# Shaping a minibinder against a HigA antidote protein

The starting design was a helical minibinder of 92 residues, set against a HigA-family addiction module antidote protein from Gammaproteobacteria.

Starting binder: SKREELDVFFEQAYDLGLQLFPNLSKKQKRKFYRIFRKEKRRFFRRYFKGGESLEEAFLKFLEKLLKYFLKGEEIKRIKKMIFEDFFKGYFN

Target: MAKITVHPGGFIKRNYIDELGLTATELAGALEVSESTLSRLVHEKIDLSPALAVKVSKVLGRSAESWMAMQANHTLARCQADLEQWTPTKQVTAEGLVAVKAGKSKARKKAGTKTATA

The predicted pose of the binder on its target:
């Protein structure tokens, strides 16, 4: 199953603003943030900051930690997709910094047919 | 609370739905959201007020939602996949 994540701004939009009929003005006022900041958050244009997560927790409920985890999971999934092709050439081990071993199967280095790795 | 847990669950279901239909236009995404939101409210009525089990209410939610976007055997196949892979994975 593909990684499923939710941006906290979208969560707030759908589950609080839409479901409770709040205006952006009312919610921004309750959070003591600009309407522009709230708009960018709920349209997922900015990340939820820890400071705002604390305010959101106090105004909307849920723990600040859960709001931050939701943001972190969303951001991490995006970064993992962006860096899917990135591969380290070195790794830290108990022996220090070492080159990544080629876990290459029995396949030859020359061009040609490649066997499935085991 | 159970409602708070289910809000998170349905947010994940919403994202799954967008992944299943990755080529929707902006207009089609707004329609998907409106229907999703409507059927979610009906789910909460069935589950909290109507006495249906979580499984019964969710399967009805899926059937009604998918009928807007899929036909016949696709509905059955996708409903089974979501129930077996997503729903059971989340609650089991």
């Amino acid at each position: 199953m593909a990684k499923i994540t939710v941006h906290p701004g979208g969560f707030i939009k759908r589950n609080y603003i839409d479901e409770l009929g709040l205006t952006a003005t009312e919610l921004a006022g309750a959070l003591e943030v600009s309407e522009s900041t709230l708009s960018r958050l709920v349209h997922e244009k900015i990340d939820l900051s820890p400071a705002l997560a604390v305010k959101v927790s106090k105004v909307l409920g849920r723990s600040a930690e859960s709001w931050m985890a939701m943001q972190a999971n969303h951001t991490l999934a995006r970064c993992q997709a962006d860096l899917e092709q990135w591969t380290p050439t070195k790794q830290v081990t108990a022996e220090g910094l070492v080159a990544v071993k080629a876990g290459k199967s029995k396949a030859r280095k020359k061009a040609g047919t490649k066997t499935a790795t085991a | 609370s159970k409602r708070e847990e289910l809000d998170v669950f349905f947010e994940q279901a919403y994202d799954l739905g967008l992944q299943l239909f990755p080529n929707l236009s902006k207009k089609q995404k707004r329609k998907f959201y409106r229907i999703f939101r409507k059927e979610k409210r009906r789910f909460f009525r069935r589950y909290f007020k109507g006495g249906e089990s979580l499984e019964e209410a969710f399967l009805k939610f899926l059937e009604k939602l998918l009928k807007y976007f899929l036909k016949g055997e696709e509905i059955k196949r996708i409903k089974k996949m979501i129930f077996e892979d997503f729903f059971k994975g989340y609650f089991n």

Every structure here was computed, and every change in binding reflects how a prediction model rated the interface, with nothing measured.

The binder's first helix lay along the target's N-terminal loop, including I4 and V6, crossed a target helix carrying F11, R14 and N15, and reached target R62. Its second helix met target R14, N15, D18 and E19. Each trial made one swap in the running best, initially this design.

## Helix 1 and the binder's tail

The first trial, E11K in helix 1, was predicted to bind far more weakly. The glutamate had rested against target V6 and F11, formed a salt bridge with R14 and hydrogen-bonded to N15. With lysine, the binder could not be placed reliably. A positive charge beside that arginine probably turned attraction into repulsion.

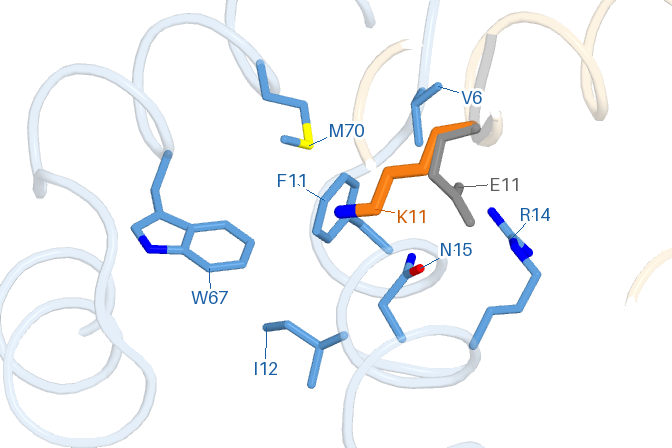
E11K overlaid on the earlier pose, with the old side chain gray, the new one orange, and target residues including V6, F11, R14 and N15 blue. These views use one predicted model apiece and draw its polar contacts as dashes; the discussion ignores those that don't recur across predictions.

G89E, near the binder's end in helix 4, ranked worse. Neither glycine nor glutamate touched the target consistently, so the contacts did not explain the loss.

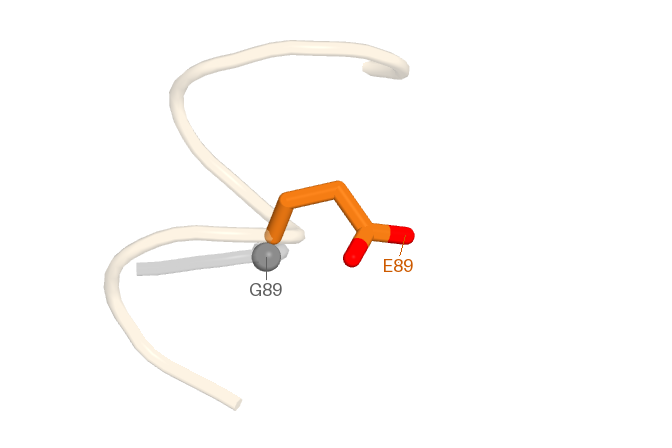
G89E, with no target residue near enough to draw.

Back in helix 1, D15N was predicted to bind far more tightly and became the running best. Both side chains hydrogen-bonded to the backbone of target T5, though asparagine gave up the contact with I4. Among other shifts, binder D7 now met target F11 and binder Q12 met target V6. A neutral amide may have suited this backbone better, since it can donate a hydrogen bond and is easier to shield from water than a carboxylate.

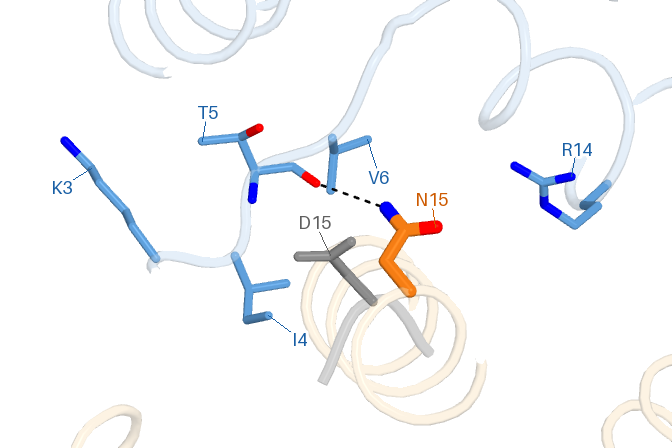
D15N beside target K3, I4, T5, V6 and R14.

The next trial, E11I in helix 1, ranked far worse than the new running best. As with lysine, no dependable binding arrangement emerged. Isoleucine could in principle have covered target V6 and F11, but it offered nothing polar to target R14 or N15. Together, the two swaps suggested that the glutamate's carboxylate itself mattered, beyond simply avoiding a positive charge.

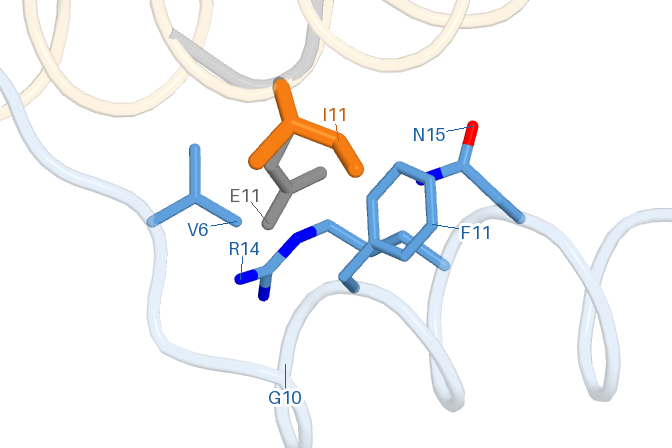
E11I overlaid on the earlier pose, among target V6, G10, F11, R14 and N15.

## Around target N15, V6 and F11

In helix 2, K40H was predicted to destabilize the complex greatly. Lysine had donated a hydrogen bond to target N15, whereas histidine made no lasting contact, probably for lack of reach. A renewed contact between binder R37 and target D18 did not compensate.

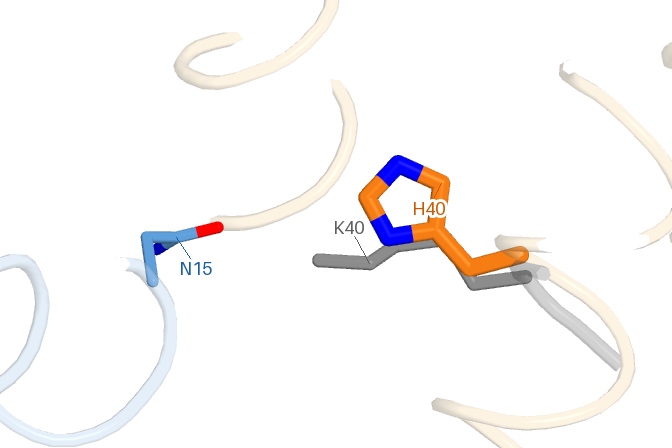
K40H next to target N15.

Q12E, in helix 1, was inferior by the score. Glutamine had lain against target I4 and V6, and glutamate kept only I4. Because the two side chains are nearly the same shape, the likely cost was putting a charge against a hydrophobic patch.

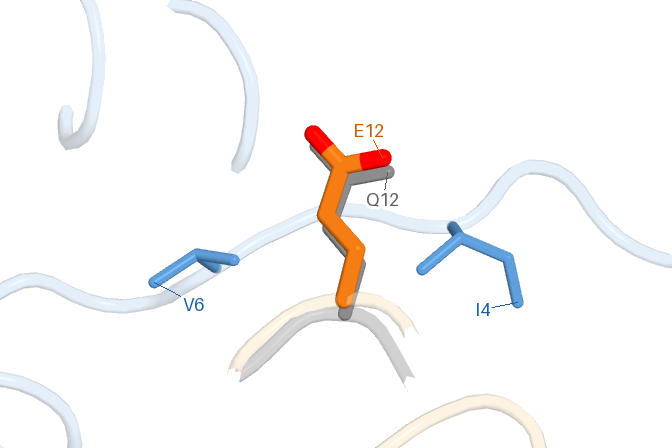
Q12E with target I4 and V6.

One helical turn earlier, V8D was predicted to be strongly deleterious. Valine had leaned on the ring of target F11, and aspartate traded that for a salt bridge with target R62. Binder N15 also lost its hydrogen bond to target T5, and other packing on target F11 and V6 disappeared. An ion pair was apparently a poor replacement for this nonpolar support.

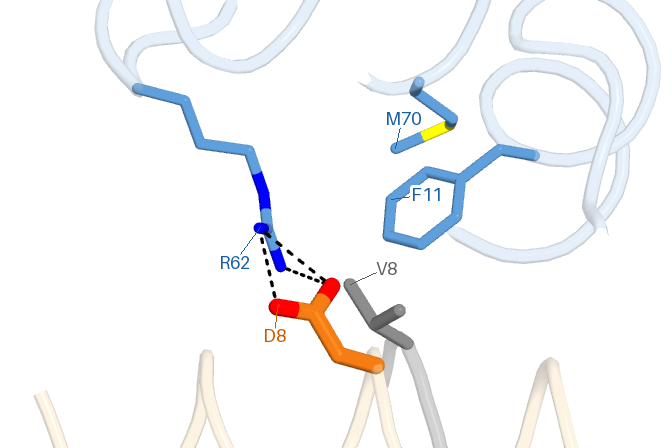
V8D among target F11, R62 and M70.

## Around target M1, R62 and E19

D85T, in helix 4, was predicted to be neutral. Aspartate had rested on target M1, which threonine only grazed, while binder R41 gained a salt bridge with target E19. Chain ends are often mobile, so the M1 contact may have been worth little. The swap was not kept.

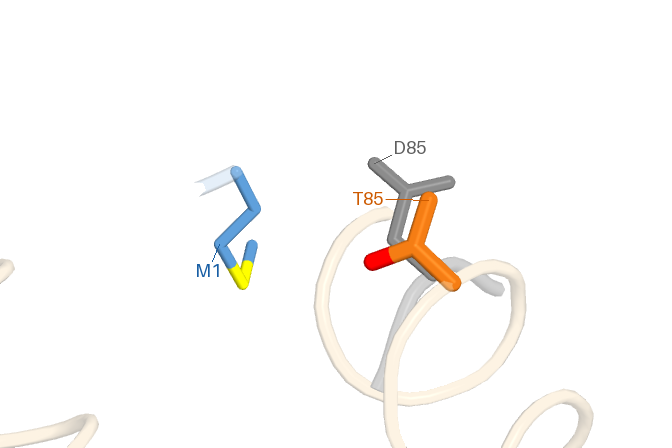
D85T near target M1.

At the start of helix 1, E4Y ranked about level with the running best and was set aside. Glutamate had contacted target R62, partly through a backbone hydrogen bond. Tyrosine lay against target R62 and F11 and hydrogen-bonded to S66. Other contacts appeared too, but binder E11 lost its hydrogen bond to target N15, so gains and losses may have cancelled.

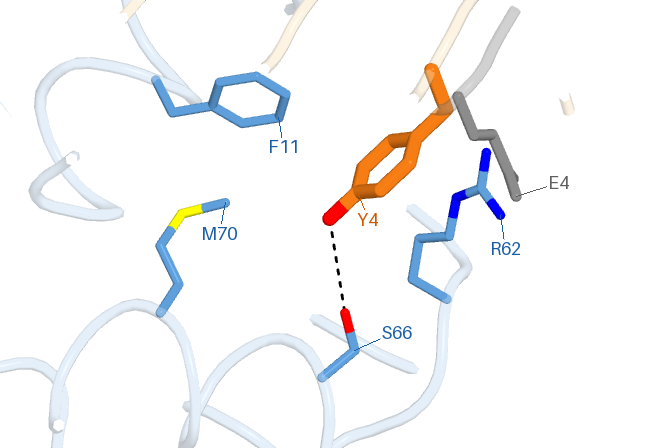
E4Y with target F11, R62, S66 and M70.

M81F, in helix 4, left predicted binding essentially unchanged and was not carried forward. Methionine and phenylalanine both sat against target M1, which seemed to accept a flexible chain or an aromatic ring equally well.

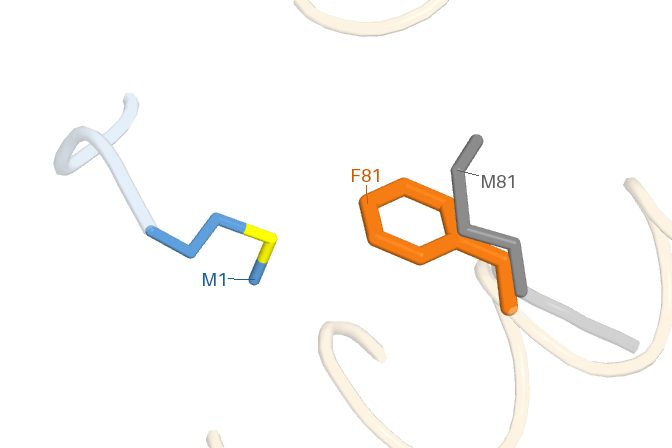
M81F beside target M1.

In helix 2, R41Q was about equal by the score. Arginine had only brushed target E19, and glutamine formed a hydrogen bond to it. Such a bond competes with water and may have brought little net gain. The running best still carried only D15N.

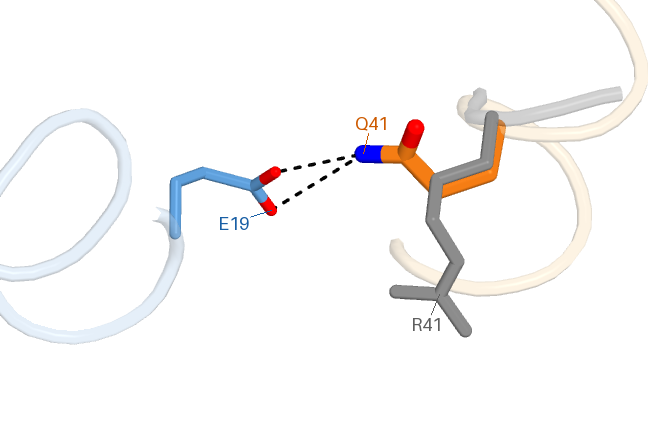
R41Q facing target E19.

## Along the target's N-terminal loop and adjoining helix

N15F, in the binder's first helix, was predicted to bind far more weakly. The ring touched target I4, V6 and R14 but could not make asparagine's hydrogen bond to the T5 backbone. Binder D7, Q12 and L16 all lost packing as well, as if the bulk had unseated the helix. Of the residues tried here, the small, neutral, polar one fared best.

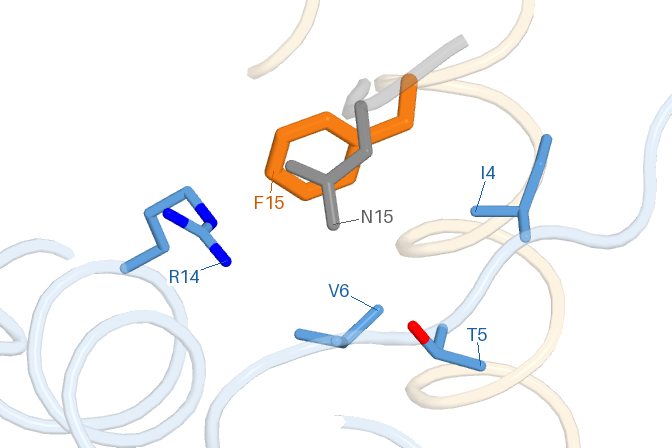
N15F among target I4, T5, V6 and R14.

D7Q, earlier in that helix, ranked worse. Aspartate had lain against target F11, while glutamine hydrogen-bonded to target R62 instead, and binder Q12 lost touch with target V6. As with V8D, a link to R62 seemed not to repay the lost packing.

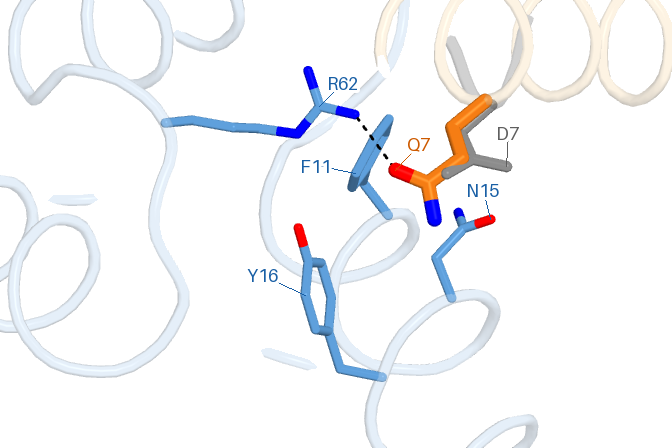
D7Q with target F11, N15, Y16 and R62.

In helix 2, R37K was predicted to destabilize the complex severely. Arginine had formed a salt bridge with target E19, which lysine scarcely reached, although binder R41 picked up a bridge to it. Since the charge was unchanged, arginine's greater length and broad guanidinium group were probably what counted.

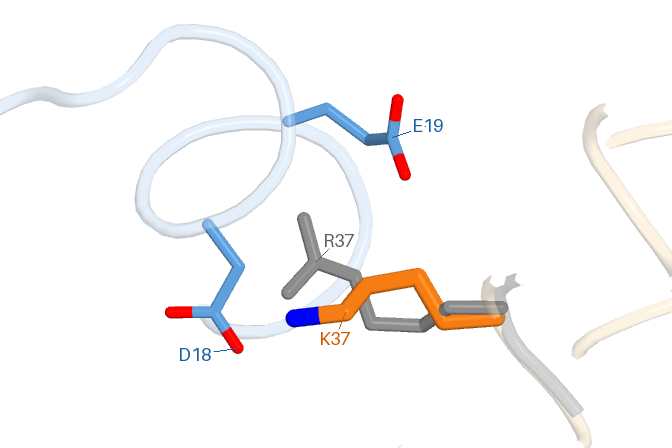
R37K beside target D18 and E19.

Q12M, in helix 1, was predicted to bind more tightly and joined D15N in the running best. Methionine covered target I4 and V6, just as glutamine had, and binder Q19 gained packing and a backbone hydrogen bond with target A2. The order at this position fitted a preference for hydrophobicity: charged glutamate ranked lowest, neutral glutamine next and nonpolar methionine highest.

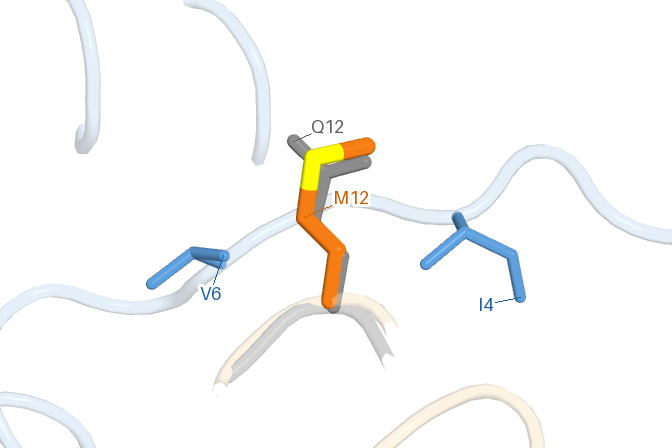
Q12M with target I4 and V6.

Farther along helix 1, Q19R was predicted to be neutral and was not kept. Arginine retained glutamine's hydrogen bond to the backbone of target A2, added one to that of K3, and shifted its packing from A2 to I4. The cost of ordering a long side chain may have offset the extra bonding.

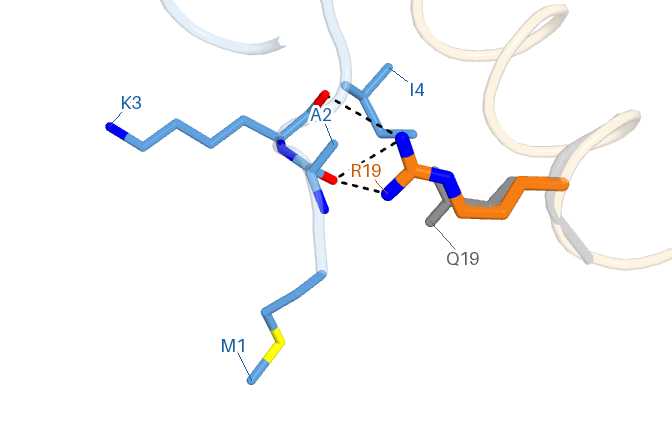
Q19R alongside target M1, A2, K3 and I4.

## The interface as a whole

The best design overall carried D15N and Q12M, and was predicted to bind far more tightly than the starting design.

Final binder: SKREELDVFFEMAYNLGLQLFPNLSKKQKRKFYRIFRKEKRRFFRRYFKGGESLEEAFLKFLEKLLKYFLKGEEIKRIKKMIFEDFFKGYFN

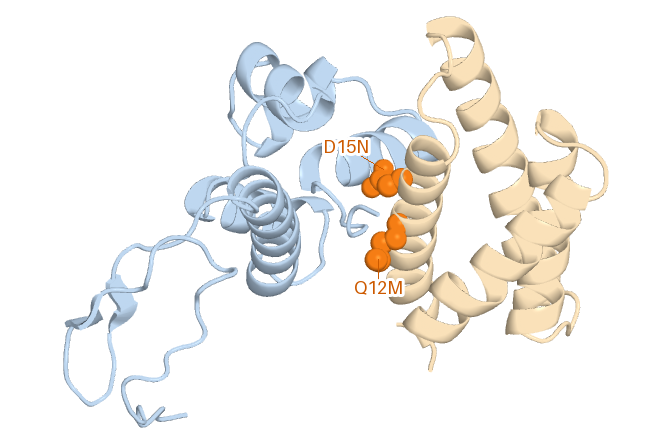
The final complex, with the target pale blue, the binder pale orange, and the side chains from Q12M and D15N as orange spheres.

The predictions favored a binder whose first helix matched the target's hydrophobic patches with nonpolar side chains: V8 on target F11, and M12 on target I4 and V6. Acidic swaps ranked worse at both binder positions. At binder position 15, they favored a small neutral amide able to bond to the backbone of target T5, over either a charge or a bulky ring.

Against the target's helix, they favored polar groups of suitable charge and reach: glutamate at binder position 11 for target R14 and N15, arginine at 37 for target E19, and lysine at 40 for target N15. They argued against removing that carboxylate or shortening those basic side chains. Binder D7 and G89 were also better retained, though each faced only one alternative.

Swaps at binder positions 4, 19, 41, 81 and 85 made little predicted difference, even when they added hydrogen bonds. The predicted gains came from giving existing contacts more suitable chemistry, with side chains of about the same size.